# Minibinder substitutions against a winged helix-turn-helix regulator

The target is a winged helix-turn-helix transcriptional regulator from Verrucomicrobiaceae, or possibly one domain of it.

Target sequence: MSSSSRPCPALIARQASVFKALAHPGRMAMVHALADGPLPATQLATIAGCTPPTASRHLAVLRVAGVLRDERRGQQVFYHLSYPCVLSFAECIEHTEPDHQSSTPCCA

Starting minibinder: PLSPELIEALLEFFDRQAEENADSPGLQRVPERMKERLRTEVFDSSADVLQAADELLEEELPPDDARANRIFSRLVAFLEAWKARQAAQ

Co-folded model of the target and the binder:
């Protein structure tokens, strides 16, 4: 992640775009569904509760943002999480852990 | 942020979509509203453009509109081709 210097503006913009791509309940549901392995678009649509055309657009947003990557398996495309750590952040929100002075977040 | 060159190319892309779908007011309004946003807002990535387009398509058109999805797919392909061209230079 970081070394002895601040991230460059391009990295910050990329990070912001990733979080924007995650800022939709249907897209987050798809991310959670991929926690246990890759899935095809049809299953992701069912899990997210959206129509296949809407799911197709959501998957494209996530893929172009770099959150997902696709893998062609014969006639089907399977989607993988590129950033499994998104699930760790979501888990943190779910459980709401107080910062207990073990370390301070890098607030700089 | 997106380069001025890409912004101009996107404006042309949306002009073409509006012309090709002149028989549908919703399919014309989406390209027109996208052009307005491209001129007035900062887009940091291609994903941001796709999100904006998706929001406008959902606002202006019924779910599952086939032409709306075709426009979206063309936008994705356009952005991916642009990225590939830039990487080859």
């Amino acid at each position: 992640m970081s070394s002895s210097s601040r991230p460059c503006p391009a990295l910050i913009a990329r990070q912001a775009s990733v979080f924007k791509a995650l800022a939709h309940p249907g897209r987050m549901a798809m991310v959670h569904a991929l926690a246990d392995g890759p899935l095809p678009a049809t299953q992701l649509a069912t899990i997210a509760g959206c129509t296949p055309p809407t799911a197709s657009r959501h998957l494209a947003v996530l893929r172009v943002a770099g959150v997902l990557r696709d893998e062609r398996r014969g006639q089907q495309v399977f989607y993988h999480l590129s950033y499994p750590c998104v699930l760790s952040f979501a888990e943190c929100i779910e459980h709401t852990e107080p910062d207990h002075q073990s370390s301070t977040p890098c607030c700089a | 942020p997106l380069s001025p060159e890409l912004i101009e190319a996107l404006l042309e892309f949306f002009d073409r979509q509006a012309e090709e779908n002149a028989d549908s007011p919703g399919l014309q309004r989406v390209p027109e509203r996208m052009k307005e946003r491209l001129r007035t807002e900062v887009f940091d990535s291609s994903a941001d453009v796709l999100q904006a387009a998706d929001e406008l398509l959902e606002e202006e058109l019924p779910p599952d509109d086939a032409r709306a999805n075709r426009i979206f797919s063309r936008l994705v392909a356009f952005l991916e081709a642009w990225k590939a061209r830039q990487a080859a230079q």

All structures and binding outcomes here are computed predictions, not experimental measurements.

## 1. S73->D

With S73->D in the binder's helix 4, predicted binding is improved. Neither serine nor aspartate holds a steady contact with the target. The neighboring binder residue F72 gains packing against target A60, so the benefit may be indirect. This variant becomes the working design.

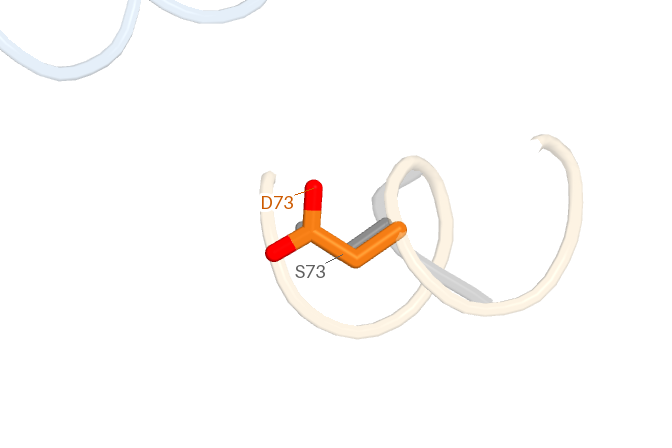
S73->D, with the old side chain in gray and the new one in orange; target residues, blue in these close-ups, are too distant to appear here. Throughout, dashed lines are the polar contacts of just the one model drawn; the text goes by what most predictions agree on, which may be fewer bonds.

## 2. N69->L

N69->L, also in helix 4, causes a large decrease in predicted affinity. The asparagine lies against target P53 and R57, hydrogen bonding to the P53 backbone and to R57. Leucine only grazes target P53 and S56. It is similar in size but cannot hydrogen bond, which probably explains the loss. N69 stays.

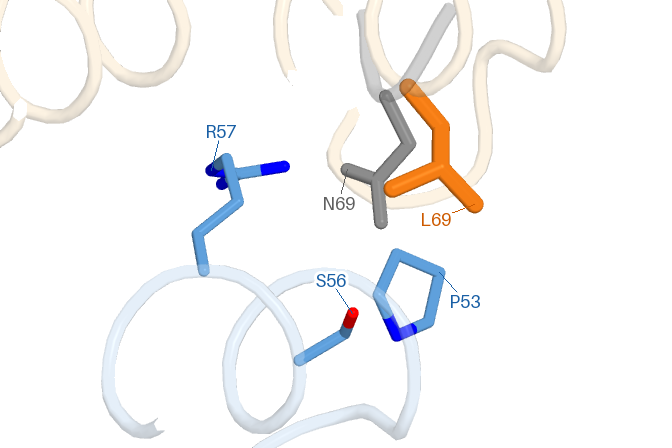
N69->L with target P53, S56 and R57.

## 3. D44->F/Q51->F

The predicted effect of D44->F/Q51->F is strongly negative. Loop position 44 still touches target A13 but loses its salt bridge to target K20. Position 51, in helix 3, still touches K20 but loses its hydrogen bond to target R27. Binder N69 and F72 also lose some contacts. The cost cannot be assigned to either phenylalanine, and both are dropped.

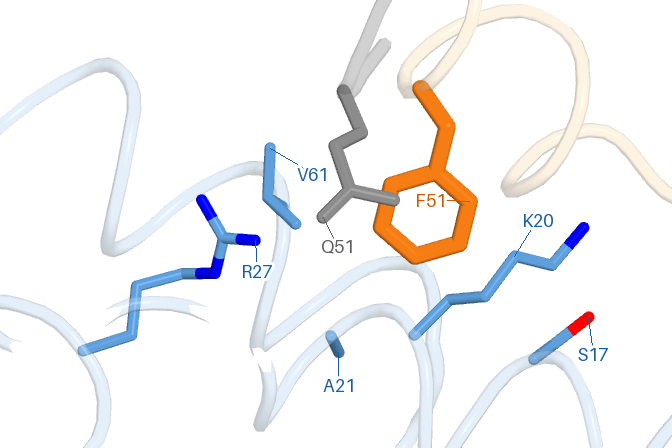
Q51->F with target S17, K20, A21, R27 and V61.

## 4. S46->D/D54->N

Two helix 3 substitutions, S46->D/D54->N, are together predicted to stabilize the complex. Position 46 only brushes target V64, before and after. At 54, a salt bridge with target R57 gives way to a hydrogen bond and packing, while the hydrogen bond to target H58 persists. The backbone of binder P63 gains a hydrogen bond to target T54. Neither substitution can be credited alone, and both enter the working design.

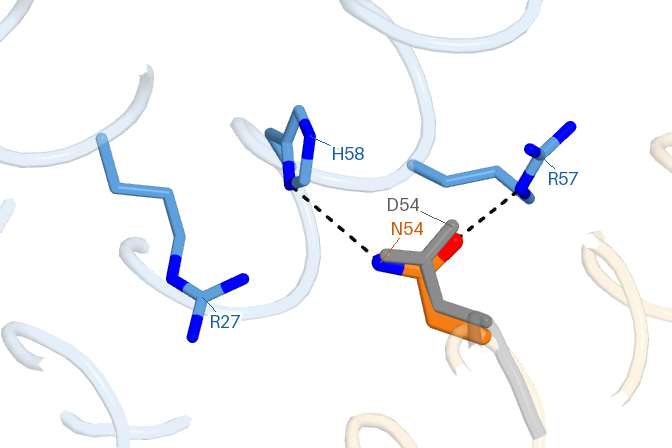
D54->N with target R27, R57 and H58.

## 5. D48->L

D48->L in helix 3 is expected to give a much weaker binder. The aspartate hydrogen bonds to target S17 and forms a salt bridge with target K20, whereas leucine merely rests against K20. Binder Q51 also loses its bond to target R27, and a new one from binder E58 to target H58 does not compensate. The site appears to need the carboxylate, and D48 is retained.

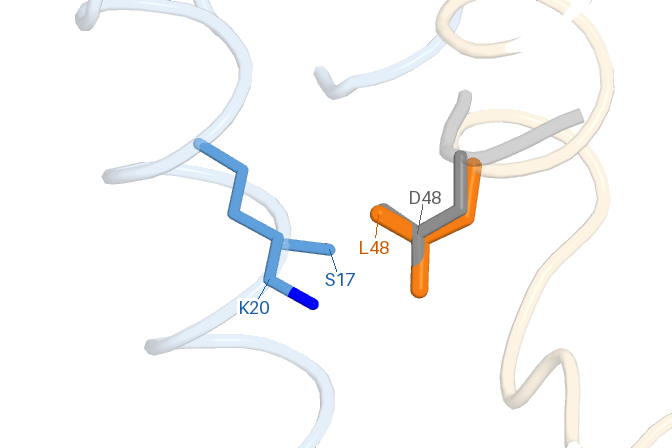
D48->L with target S17 and K20.

## 6. L50->F

Predicted binding is sharply reduced by L50->F in helix 3. Both side chains sit against target V64, but the surrounding contacts change. Binder Q51 trades its hydrogen bond to target R27 for packing against target K20, and binder E58 gains a bond to target H58. Binder E80 loses its salt bridge with target R63. The ring may be too bulky for this spot, and leucine stays.

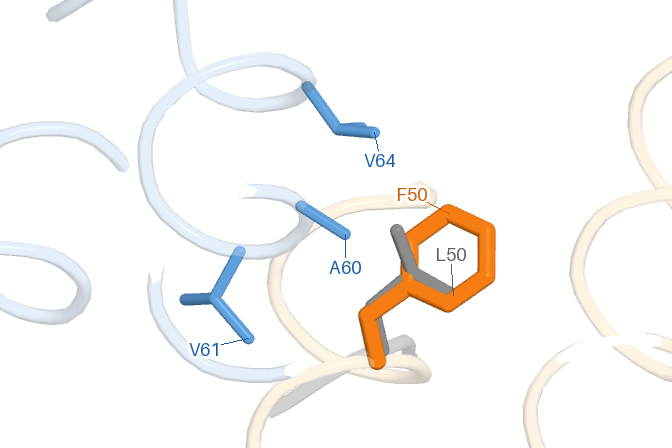
L50->F with target A60, V61 and V64.

## 7. Q51->V

Predicted affinity increases with Q51->V. Glutamine hydrogen bonds to target R27 and the backbone of target K20, while valine makes only light contact with target K20, A21, R27 and V61. Binder N54 also loses its bond to target H58, and binder L57 loosens against target R57. These contacts do not explain the gain, though a compact nonpolar side chain may simply fit more easily. V51 joins the working design.

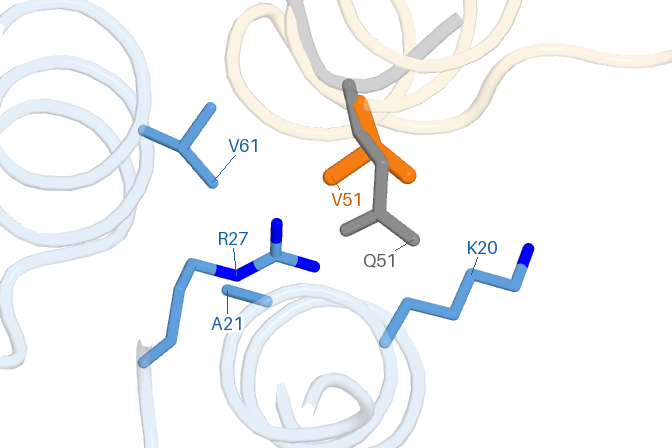
Q51->V with target K20, A21, R27 and V61.

## 8. L57->M

L57->M in helix 3 leaves predicted binding essentially unchanged. The flexible methionine lies against target R57, which leucine hardly reaches, but the closer contact brings no evident benefit. The working design keeps leucine.

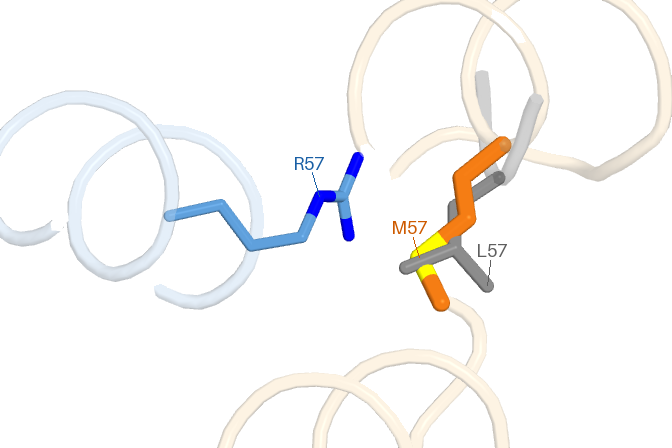
L57->M with target R57.

## 9. F72->L

F72->L in helix 4 is predicted to destabilize the complex. Phenylalanine covers target R57 and A60, while the smaller leucine keeps only R57. New contacts from binder L50, V51 and E58 to target A60, A21 and H58, respectively, do not offset the change. The ring's broad nonpolar face probably matters, and F72 is kept.

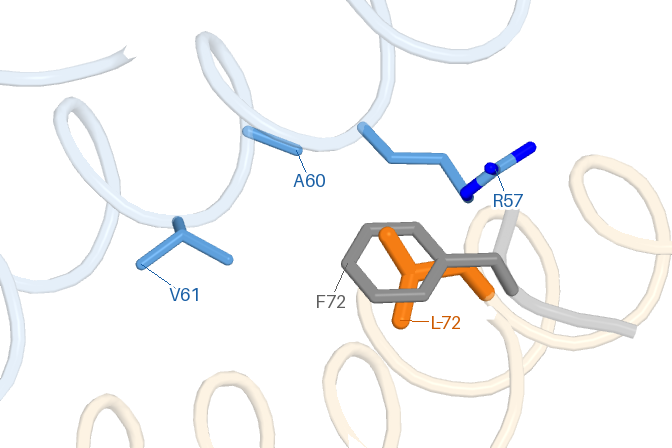
F72->L with target R57, A60 and V61.

## 10. P63->E/F72->Q

The variant P63->E/F72->Q is expected to be a weaker binder. In the loop, glutamate 63 keeps the backbone hydrogen bond to target T54, but the one to target T51 gives way to packing. Glutamine 72 still lies against target R57 and bonds to its backbone, yet leaves target A60. Binder N54 loses its hydrogen bond to R57 and gains contact with target V61. Either substitution could be responsible, and neither is carried forward.

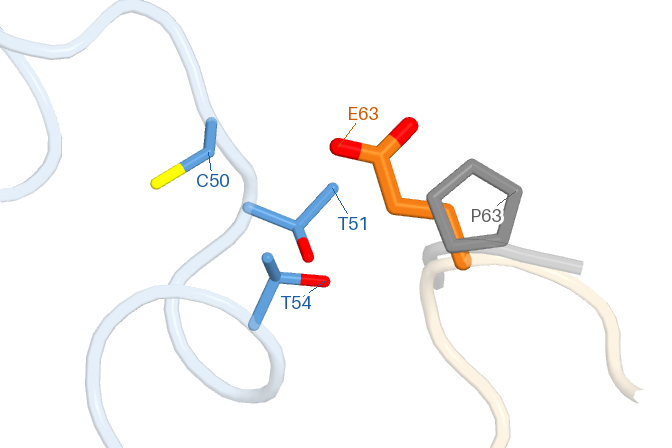
P63->E with target C50, T51 and T54.

## 11. F72->Y

For F72->Y, predicted affinity decreases steeply. Tyrosine stays against target R57 and adds a hydrogen bond to its backbone, but loses target A60. Binder V51 and N54 gain contacts with target V61 and H58, respectively. Every replacement tried at 72 gives up A60, which suggests that this packing is worth more than an added hydrogen bond. Phenylalanine remains.

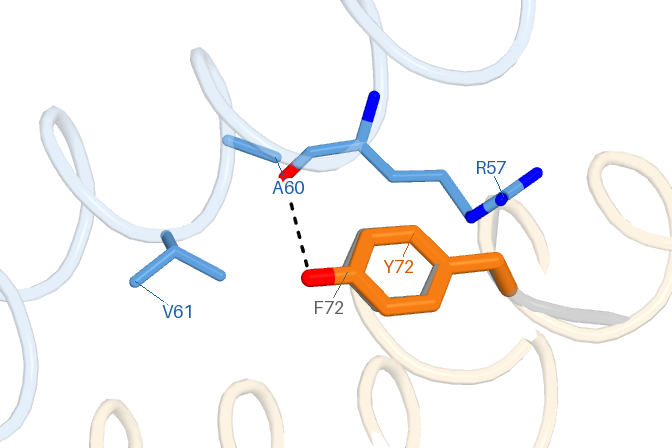
F72->Y with target R57, A60 and V61.

## 12. L50->E/E58->Q

The helix 3 pair L50->E/E58->Q has a strongly negative predicted effect. Beforehand, L50 sits against target V64, and E58 lightly touches target H24, T54, R57 and H58. The variant has no reliable binding arrangement, so its contacts cannot be read. A charge beside the nonpolar V64 is a plausible cause, but this variant alone cannot show that. The pair is set aside.

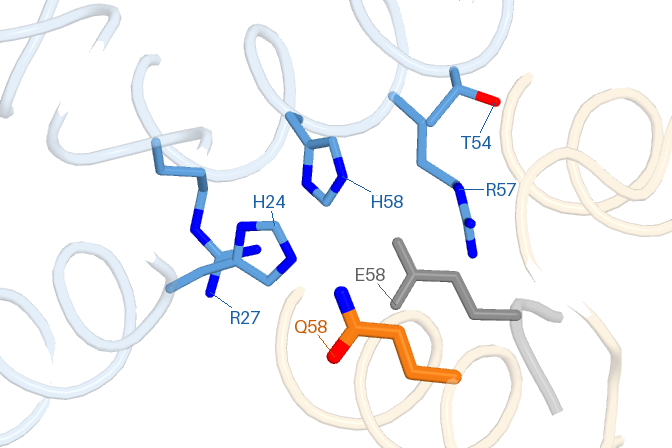
E58->Q with target H24, R27, T54, R57 and H58.

## 13. D44->N

D44->N makes no appreciable difference to predicted affinity. Both side chains rest against target A13. The earlier salt bridge from D44 to target K20 is already absent in the working design, which may be why the charge is dispensable. D44 stays.

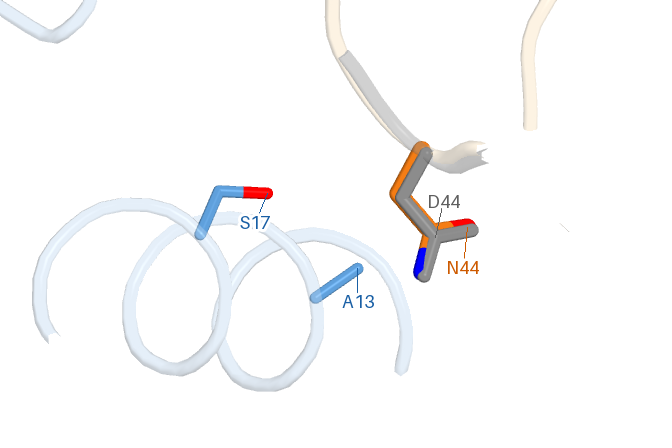
D44->N with target A13 and S17.

## 14. N69->R

Predicted binding is greatly reduced with N69->R. Arginine touches target P53 but makes none of asparagine's hydrogen bonds to P53 and R57. The backbone of binder P63 also loses its bonds to target T51 and T54. Together with the leucine variant, this suggests that the site needs a short, well-placed hydrogen-bonding group. N69 is retained.

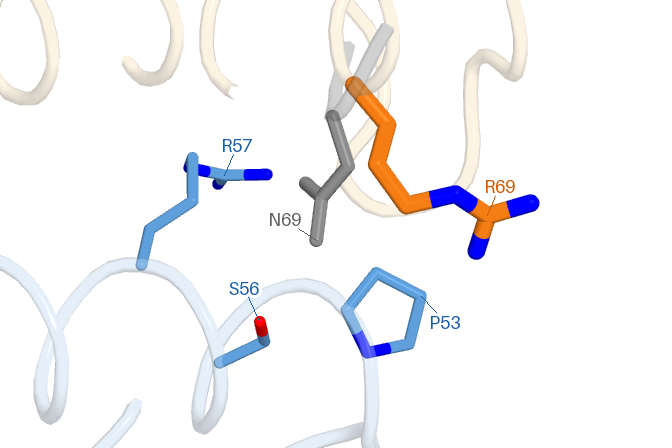
N69->R with target P53, S56 and R57.

## 15. V51->L/N54->D

V51->L/N54->D is predicted to destabilize the complex. The larger leucine sits more firmly against target K20 and V61, and aspartate restores the salt bridge to target R57 in place of asparagine's hydrogen bond and packing. However, the P63 backbone of the binder lets go of target T51 and T54. The local gains may come at that loop's expense, though the two substitutions are not separated. Both are dropped.

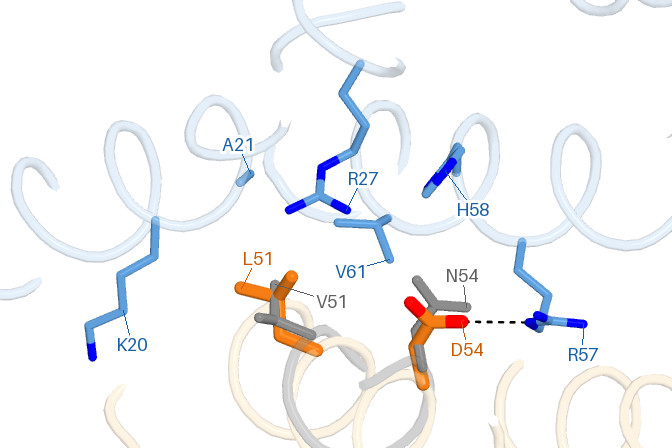
V51->L/N54->D with target K20, A21, R27, R57, H58 and V61.

## 16. D48->K

The charge reversal D48->K has a negative predicted effect. Lysine loses aspartate's bonds to target S17 and K20 and finds no steady partner. The binder shifts, and its D44, S45 and A47 lose contacts with target A13, S17 and A65, respectively. Binder V51 and N54 gain some packing, but binder R37 comes close to the like-charged K20. As with leucine, the missing carboxylate is the likely cause, and D48 stays.

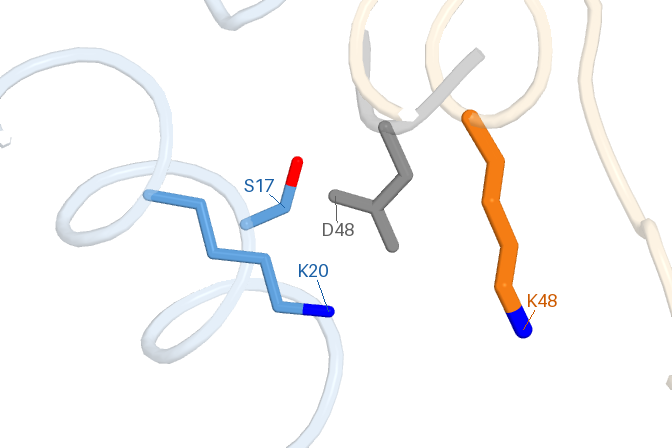
D48->K with target S17 and K20.

## 17. E58->Q

With E58->Q alone, predicted binding is about the same. Either side chain only skims target H24, T54, R57 and H58, although binder N54 regains its hydrogen bond to H58. This points to L50->E as the likely source of the loss in variant 12. The working design keeps E58.

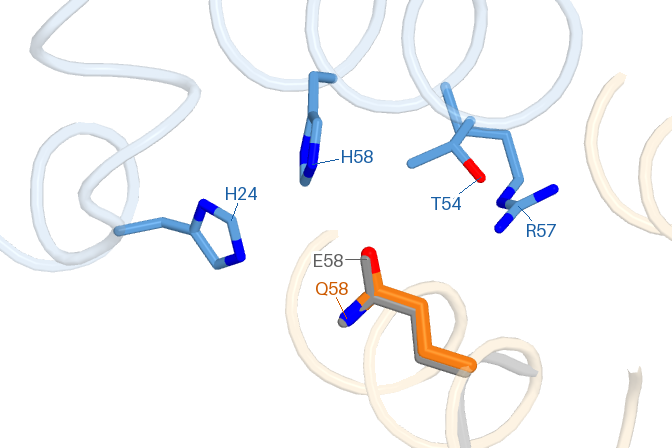
E58->Q with target H24, T54, R57 and H58.

## Final design

The best design overall is variant 7, carrying S46->D/Q51->V/D54->N/S73->D. It is expected to be a much stronger binder than the starting design, and its interface is predicted with confidence.

Final sequence: PLSPELIEALLEFFDRQAEENADSPGLQRVPERMKERLRTEVFDSDADVLVAANELLEEELPPDDARANRIFDRLVAFLEAWKARQAAQ

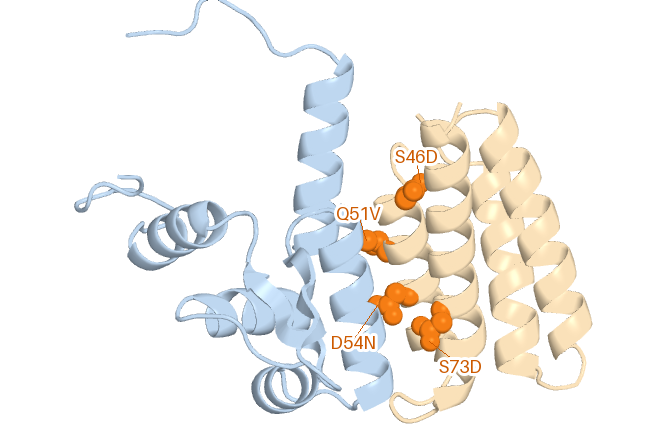
The final complex, with the target in pale blue, the binder in pale orange and the side chains that differ from the start as orange spheres.

## What the predictions favor

The predictions favor short polar side chains at two binder positions: aspartate at 48 for target S17 and K20, and asparagine at 69 for target P53 and R57. The nonpolar contacts favor leucine at 50 against target V64 and phenylalanine at 72 across target R57 and A60. A compact valine suits 51. Aspartate is favored at 73 despite having no steady target contact, while D46 and N54 are supported only as a pair.

Binder S45 bonding to target S17, A47 against target V64 and A65, and E80 pairing with target R63 also contribute to the modelled interface, but are untested. The binder's P63 backbone bonds to target T51 and T54 appear worth preserving. Positions 44, 57 and 58 tolerate the conservative substitutions tried.

The changes to avoid are leucine or lysine at 48, leucine or arginine at 69, a ring or probably a negative charge at 50, and substitutions at 72 that give up target A60. An added hydrogen bond or salt bridge does not by itself mean higher predicted affinity against this target.